Researcher: The target is ribonuclease H from Mycenaceae: MPYKLDVWTDGACRGNGKPGAVAGAGAWFSRPMQGSTRWSRQLAQYPVPTNQRAELAGVVLALELAVQRREQLDFDPFFILTIHTDSRYAIGCLRDWIEKWKYNGWYNARGLPVANRDLIEEASDMMDGIKNGGRVDSVWVRREQNVEADRLANEACDKAEQDLRESPDSDSDW

The starting minibinder is: MLLDDLDPEDVDVLKDMADFYVEDPNNEDGKKLLSIVDKIEDTTDPEEKKKLVAEFEKLFEKVEKEREKR

Computed backbone of the complex, before any changes:
């Protein structure tokens, strides 16, 4: 019996690409993952976050949780992950364009480095791991069909903004 | 893909998307997608920019649909 998992992902960014931008990733699962269907995570402030980085980070968050779940299953069942996103960019990166980029060394037609390579490679590596004895499907959904993931991404942005206001004397690296 | 506002990183993403199709011998619309992105970068009128973004999205959907048929 295959193990089936559906996840809805989204990203949110405030200040998109400018110094001081904050971003959040959201993932909403069809069943509880470690006791919750609702997951969110702030993006790091460096590289400076953008809307498109946040979208990819939502997929990365979902993949991390899916990999962790698969590693805990007995008998290694055939694992089917379906990722729902309203980002055609994220789907394009991970389904359609990545094989060309791997072949050409991650440069676009103008000879410039492909944007967001770090997140795209991270997601692709996890997807390849799942495809070894499983399947990963990507499904585009309308924004109106992705409200829960959007809310989670924005909750991470809210927390990031709150953390910045409440941290005037941040600790040293300990 | 939704493009509410443009910034330097969003434009670079649009260029990467368009550049994928520039070298496709079966699809002449890649250069057209790039042309639209260049106009988006140069336009200061918000309504014209919004129109150009919609034009890019429409053409991109056409290009993707045609690729899936091949």
């Amino acid at each position: 019996m295959p193990y089936k998992l559906d996840v809805w992902t989204d990203g949110a960014c405030r200040g998109n690409g400018k110094p001081g931008a904050v971003a959040g990733a959201g993932a909403w699962f069809s069943r509880p993952m470690q006791g919750s269907t609702r997951w969110s995570r702030q993006l790091a402030q460096y590289p400076v976050p953008t809307n498109q980085r946040a979208e990819l980070a939502g997929v990365v968050l979902a993949l991390e949780l899916a990999v962790q779940r698969r590693e805990q299953l007995d008998f290694d069942p055939f694992f089917i992950l379906t990722i729902h996103t309203d980002s055609r960019y994220a789907i394009g990166c991970l389904r359609d364009w990545i094989e060309k980029w791997k072949y050409n060394g991650w440069y676009n037609a103008r000879g410039l480095p492909v944007a967001n390579r770090d997140l795209i490679e991270e997601a692709s590596d996890m997807m390849d791991g799942i495809k070894n004895g499983g399947r990963v499907d990507s499904v585009w959904v309308r924004r109106e069909q992705n409200v829960e993931a959007d809310r989670l991404a924005n909750e991470a942005c809210d927390k990031a903004e709150q953390d910045l206001r409440e941290s005037p004397d941040s600790d040293s690296d300990w | 893909m939704l493009l509410d506002d443009l910034d330097p990183e969003d434009v670079d993403v649009l260029k990467d998307m368009a550049d994928f199709y520039v070298e496709d011998p079966n699809n002449e619309d890649g250069k057209k997608l790039l042309s639209i992105v260049d106009k988006i970068e140069d336009t200061t009128d918000p309504e014209e920019k919004k129109k150009l973004v919609a034009e890019f999205e429409k053409l991109f959907e056409k290009v993707e649909k045609e690729r899936e048929k091949r």

Modeller: All structures and binding outcomes here are computational predictions, and none has been measured.

Researcher: Take p.Lys15Arg, in the binder's first helix. The starting design has no reliable docking position, so Lys15 has no known partner. Is the mutation predicted to weaken the interaction?

Modeller: No, it is essentially unaffected. Arginine keeps the positive charge, and the binder still fails to settle. We stay with the starting design.

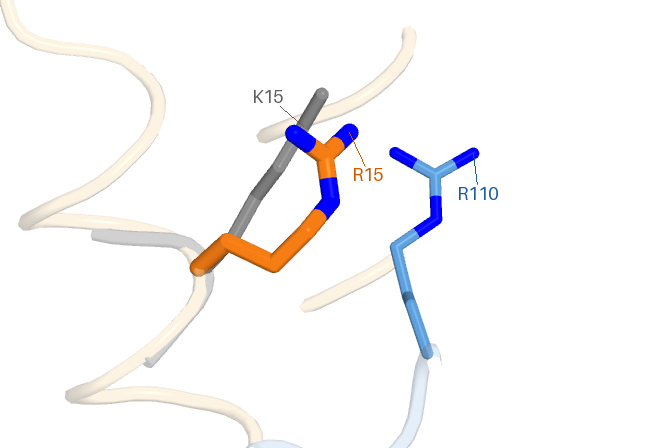
The p.Lys15Arg site near target Arg110, with the old side chain gray, the new one orange and target residues blue. Here and below, any dashes link polar atoms that lie close in one sampled model; the text counts only contacts that most of the models share.

Researcher: Can p.Lys15Leu, at the same position, out-bind the starting design in the predictions?

Modeller: Yes, by a wide margin, and it becomes the working design. The binder now docks, with Leu15 against target Arg110. Lysine and arginine probably repel that residue, whereas uncharged leucine can lie along its hydrocarbon stem.

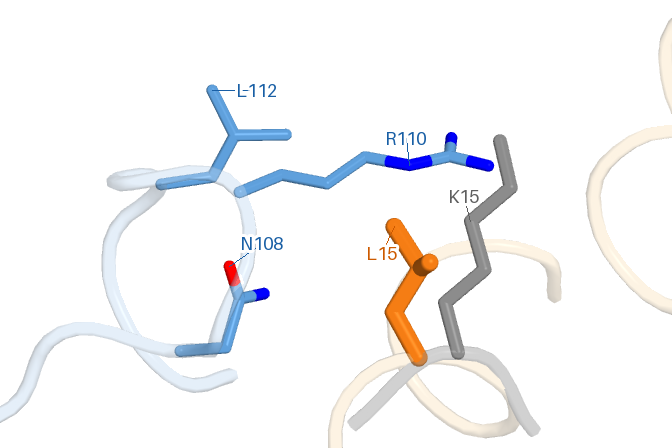
The p.Lys15Leu site with target Asn108, Arg110 and Leu112.

Researcher: Binder Met17, in helix 1, rests on target Tyr89 and Trp97, and Glu41, in helix 2, forms a salt bridge with target Arg110. Are p.Met17Lys and p.Glu41Leu together tolerated without loss of predicted affinity?

Modeller: No, much of it is lost, along with any dependable docking. One mutation brings charge to a hydrophobic contact and the other removes a charge partner. Either could be responsible.

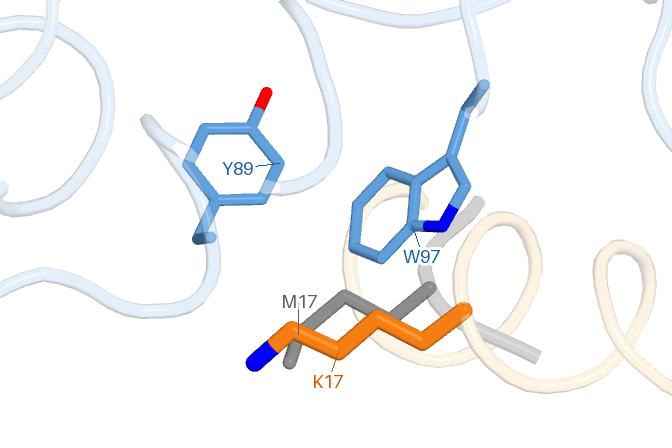
The p.Met17Lys site with target Tyr89 and Trp97, the variant laid onto the earlier design's pose.

Researcher: Binder Asp7, in a loop, hydrogen-bonds to target Asn16. Does p.Asp7Ala weaken the modelled interaction?

Modeller: No, it is essentially unchanged. Alanine only grazes target Asn16, so that hydrogen bond seems dispensable, perhaps because water can replace it. The mutation isn't kept.

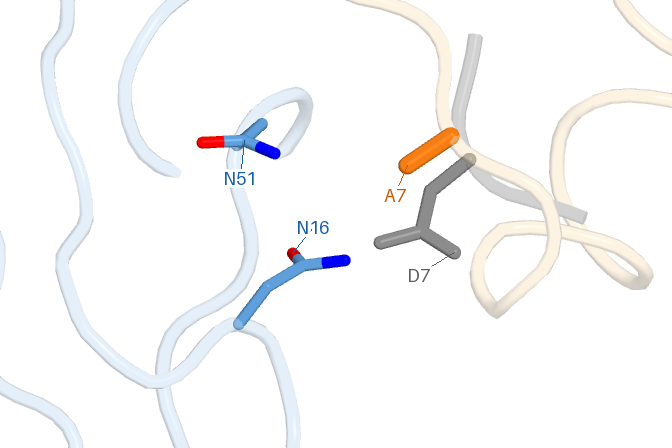
The p.Asp7Ala site with target Asn16 and Asn51.

Researcher: Next come p.Leu2Tyr and p.Asp19Met. Binder Leu2, in a loop, brushes target Arg143. Asp19, in helix 1, forms a salt bridge with target Lys100 and hydrogen-bonds to target Trp101 and the Ala109 backbone. Is this variant expected to out-bind the working design?

Modeller: No, it falls far short. Tyr2 reaches target Trp140, and Met19 stays in place but loses those polar side-chain interactions. Binder Tyr21 also lets go of target Trp97. Losing the aspartate's network is a plausible cause, though Tyr2 may contribute.

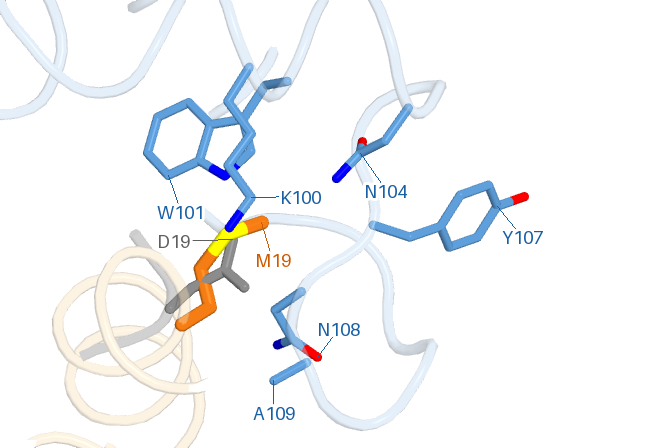
The p.Asp19Met site with target Lys100, Trp101, Asn108 and Ala109.

Researcher: Binder Leu6, in a loop, lightly touches target Gln52. Is p.Leu6Phe tolerated?

Modeller: Yes, with predicted affinity unchanged. The ring lies against target Gln52 and Tyr89, while binder Asp12 loses contact with target Ala115. The gains and losses may cancel, and Leu6 stays.

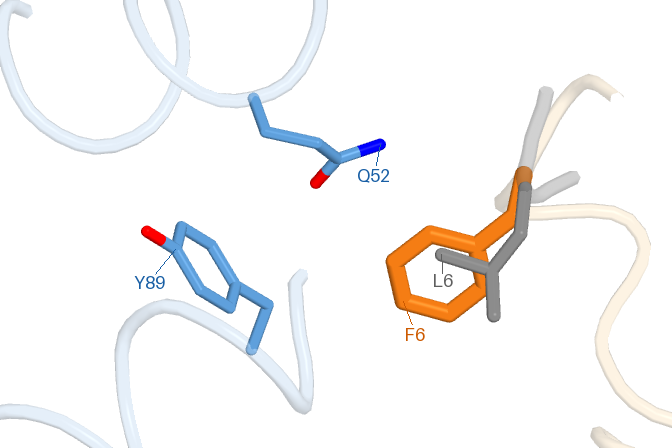
The p.Leu6Phe site with target Gln52 and Tyr89.

Researcher: Binder Phe20, in helix 1, sits against target Trp97 and Lys100, and Arg67, in helix 3, pairs with target Asp96. Do p.Phe20Met and p.Arg67Lys weaken the predicted interaction?

Modeller: Yes, severely. Met20 keeps those neighbours and adds target Trp101, but Lys67 finds no lasting partner. Binder Asp19 and Tyr21 lose their hydrogen bonds to the target's tryptophans. A flexible methionine may support this patch less well than a ring, but the mutations' effects can't be separated.

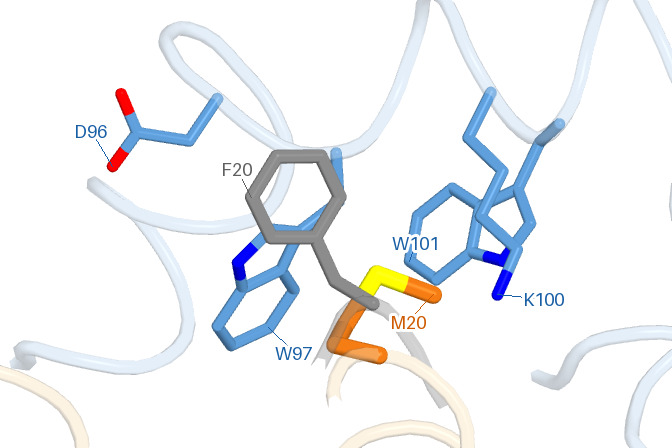
The p.Phe20Met site with target Asp96, Trp97, Lys100 and Trp101.

Researcher: Binder Asp16, in helix 1, touches target Trp101 and Val114 and hydrogen-bonds to target Asn108 and the Ala115 backbone. Binder Phe60, in helix 3, leans on target Arg88 and Trp97. Can p.Asp16Phe with p.Phe60Tyr out-bind the working design in the model?

Modeller: No, it falls well short, with no trustworthy binding position. Phenylalanine is bulky and cannot make the aspartate's hydrogen bonds, which could explain it. The added hydroxyl on Tyr60 might also interfere.

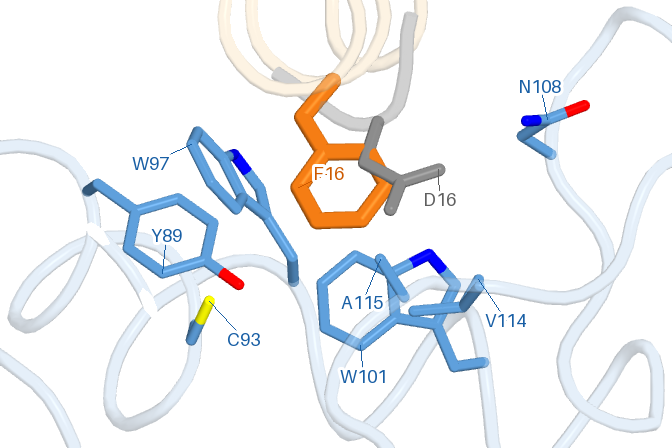
The p.Asp16Phe site with target Trp97, Trp101, Asn108, Val114 and Ala115.

Researcher: Binder Val13, in helix 1, nestles against target Gln52 and Tyr89, while Asn26, in a loop, has no regular partner. Are p.Val13Ile and p.Asn26Glu tolerated?

Modeller: Yes, and predicted affinity even improves, so this is the new working design. Ile13 keeps the same partners, Glu26 makes no persistent contact, and binder Asp12, Phe20 and Phe60 each give up some packing. Isoleucine might fit more snugly, or glutamate might suit the nearby positive charges of the target, but the contacts don't explain the gain.

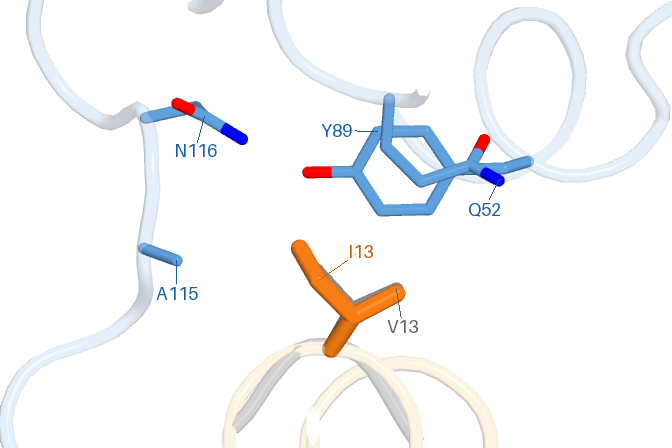
The p.Val13Ile site with target Gln52, Tyr89, Ala115 and Asn116.

Researcher: Binder Leu3, in the opening loop, has no stable contact with the target. Does p.Leu3Phe weaken the computed interaction?

Modeller: No, it is about the same. The ring settles against target Arg88, but a contact from a probably mobile tail seems to add little. Leu3 stays.

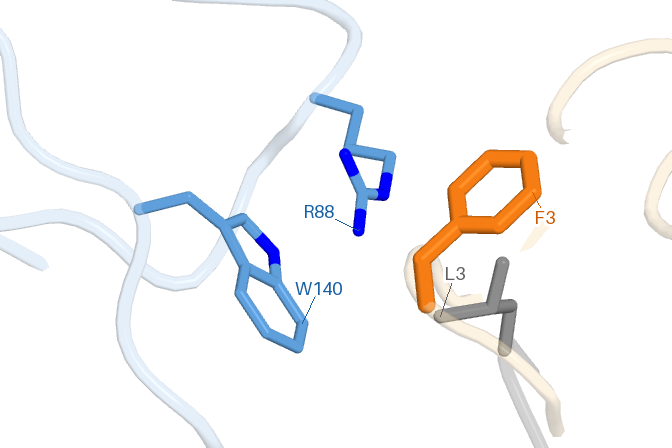
The p.Leu3Phe site with target Arg88 and Trp140.

Researcher: In the current working design, binder Arg67 no longer holds on to the target. Is the p.Arg67Tyr variant predicted to bind more tightly?

Modeller: No, it ties and is set aside. Tyr67 skims target Asp96, binder Glu64 gains a salt bridge with target Arg95, and binder Phe20 regains target Lys100. Arginine at this position appears unnecessary, at least in this design.

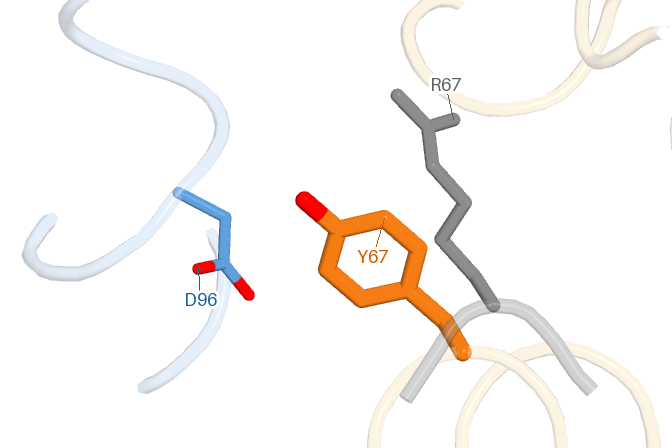
The p.Arg67Tyr site with target Asp96.

Researcher: Binder Glu47, in helix 3, has no consistent target partner. Is the charge reversal p.Glu47Lys tolerated?

Modeller: Yes, with no change in expected affinity. Lys47 is also out of reach, which probably explains the tie, although binder Asp5 picks up a backbone hydrogen bond with target Asn51. Glu47 is retained.

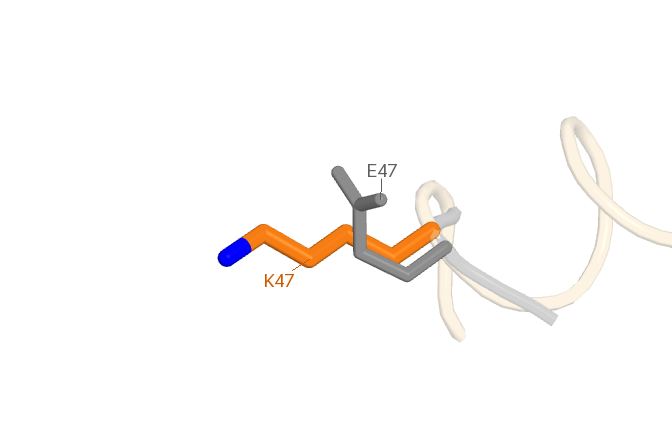
The p.Glu47Lys site, with no target residue close enough to be drawn.

Researcher: Binder Asp10, in the loop before helix 1, hydrogen-bonds to target Asn16. Does p.Asp10Asn weaken the predicted interaction?

Modeller: No, it is essentially unaffected. The amide preserves that bond, suggesting the negative charge isn't needed, and binder Asp5 gains contact with target Asn51. The working design stands.

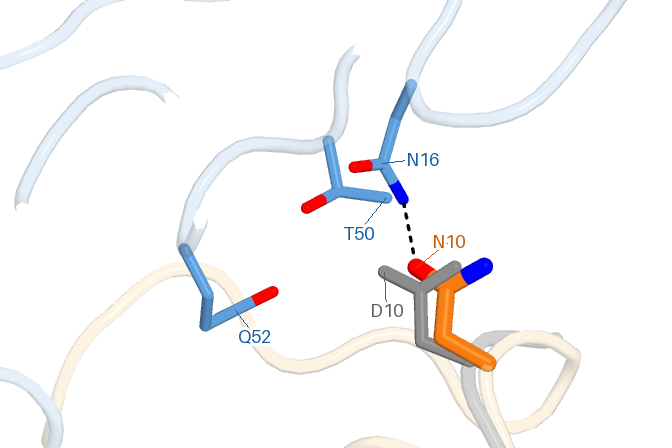
The p.Asp10Asn site with target Asn16, Thr50 and Gln52.

Researcher: Now p.Asp16Tyr with p.Tyr21Phe, both in helix 1. Binder Asp16 still bonds to target Asn108 and Ala115, and Tyr21 both touches and hydrogen-bonds to target Trp97. Can this variant out-bind the working design?

Modeller: No, it is predicted to fall far short, and its docking becomes uncertain. Both variants with a ring at binder position 16 fare badly, hinting at crowding or lost hydrogen bonds. Neither isolates that mutation, though, and this one also removes the hydroxyl of Tyr21.

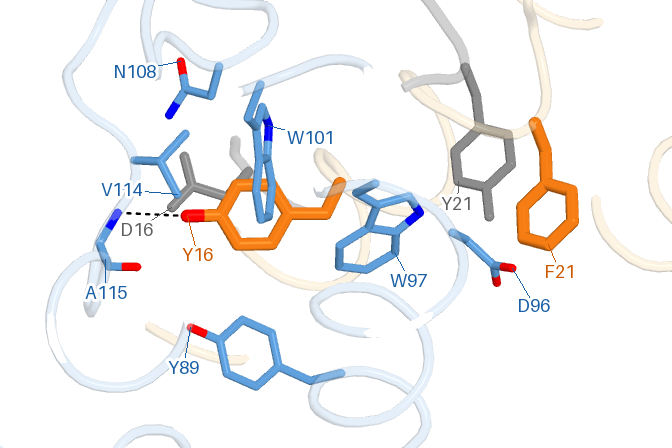
The p.Asp16Tyr and p.Tyr21Phe sites with target Trp97, Trp101, Asn108 and Ala115.

Researcher: Is p.Asp16Glu tolerated by itself, in that same spot beside target Trp101, Asn108, Val114 and Ala115?

Modeller: Yes, modelled affinity is unchanged, although the binder shifts. Glu16 forms a salt bridge with target Lys100 and hydrogen-bonds to target Trp101 and the Ala109 backbone. Binder Asp12 pairs with target Arg110, while binder Asp5 and Asp10 lose polar contacts. The longer acid apparently trades one network for a comparable one. Asp16 stays.

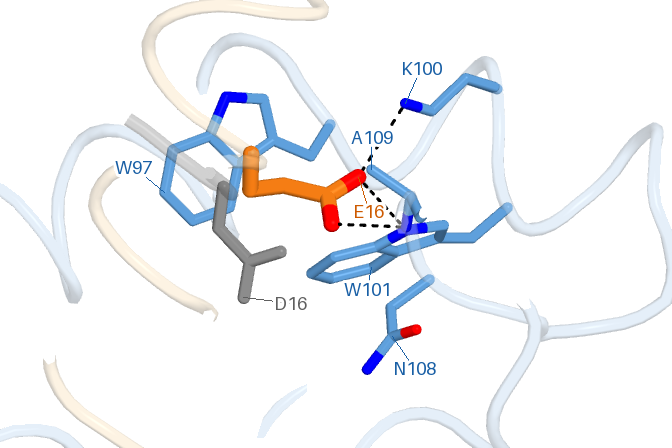
The p.Asp16Glu site with target Trp97, Lys100, Trp101, Asn108 and Ala109, the old binder laid onto the new pose.

Researcher: Binder Ile13 rests on target Gln52 and Tyr89, and Glu68, in helix 3, pairs with target Arg95. Do p.Ile13Gly and p.Glu68Asp weaken the predicted interaction?

Modeller: Yes, greatly. Gly13 hardly reaches target Tyr89, and binder Asp16 loses its bond to target Asn108. Asp68 keeps the salt bridge but sits near the like charge of target Asp96. Glycine probably leaves a gap and loosens the helix, and repulsion may add to the loss.

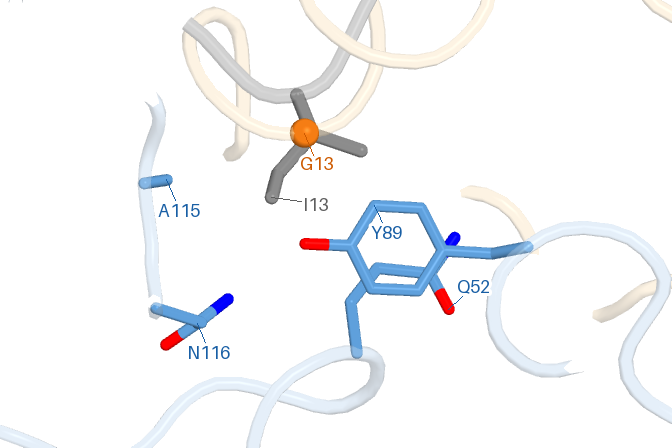
The p.Ile13Gly site with target Gln52, Tyr89, Ala115 and Asn116.

Researcher: What about p.Ile13Val, at the same contact, with p.Lys69Ser, in helix 3, where binder Lys69 has no steady partner? Can that variant out-bind the working design?

Modeller: No, the prediction is a tie, so neither is kept. Val13 still meets target Gln52 and Tyr89, and Ser69 remains free. Either branched side chain seems adequate at position 13, which cautions against crediting isoleucine alone for the earlier gain.

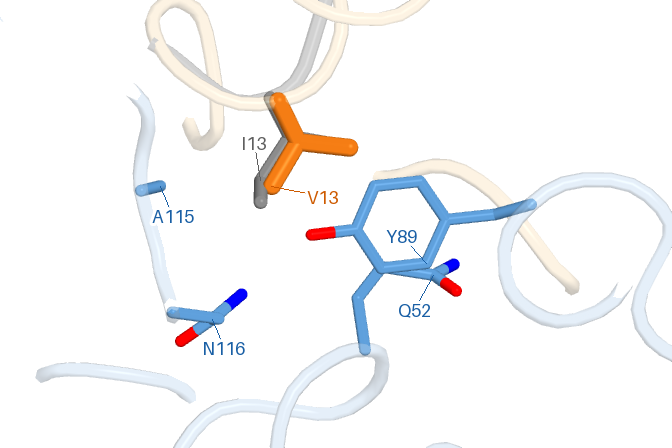
The p.Ile13Val site with target Gln52, Tyr89, Ala115 and Asn116.

Researcher: Binder Phe20 now lies against target Asp96 and Trp97, and Glu41 still pairs with target Arg110. Are p.Phe20Asn and p.Glu41Gln tolerated?

Modeller: No, predicted affinity drops sharply. Asn20 touches only target Trp97, Gln41 loses the salt bridge and just brushes target Arg110, and binder Glu64 sits near the like charge of target Asp96. Both the ring and the acid may matter, but neither is changed alone.

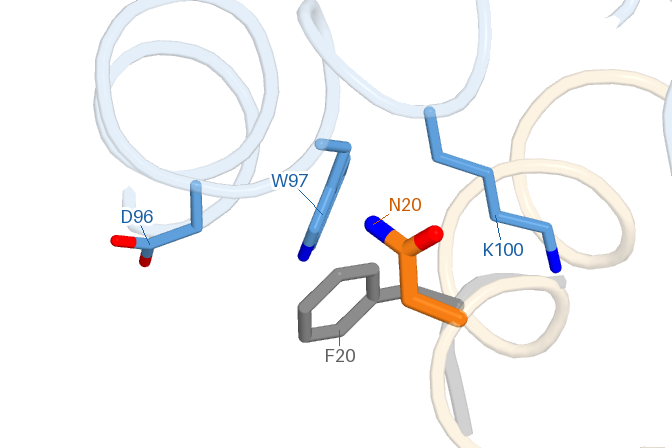
The p.Phe20Asn site with target Asp96, Trp97 and Lys100.

Researcher: Which design comes out best overall?

Modeller: The one carrying p.Lys15Leu, p.Val13Ile and p.Asn26Glu. It has a confidently modelled interface and is predicted to bind far better than the start: MLLDDLDPEDVDILLDMADFYVEDPENEDGKKLLSIVDKIEDTTDPEEKKKLVAEFEKLFEKVEKEREKR

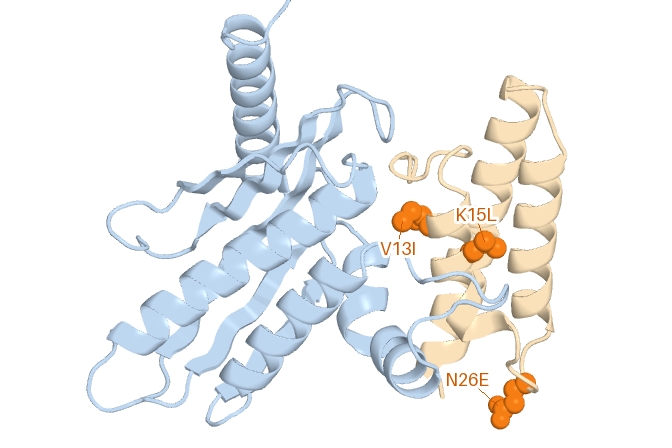
The final complex, with the target pale blue, the binder pale orange and side chains that differ from the start as orange spheres.

Researcher: What does this target want from a binder?

Modeller: The predictions favor an interface carried by helix 1. The clearest evidence is at binder position 15, where leucine suits target Arg110 and positive side chains do not. They also favor valine or isoleucine at 13, against target Gln52 and Tyr89, and Met17, Phe20 and Tyr21 around target Trp97. Acids suit positions 16 and 19, bonding to the target's Lys100, Trp101, Asn108 and nearby backbone.

Around that core, binder acids meet target arginines: Asp4 and Asp5 with Arg143, Asp38 and Glu41 with Arg110, Glu64 with Arg88, and Glu68 with Arg95. Extra aromatic contacts from the binder's opening loop bring no predicted gain.

The predictions argue against glycine at 13, rings at 16, charge at 17, and giving up the ring at 20 or the acids at 19 and 41. Those warnings all come from paired mutations, so each is less certain than the case for Leu15.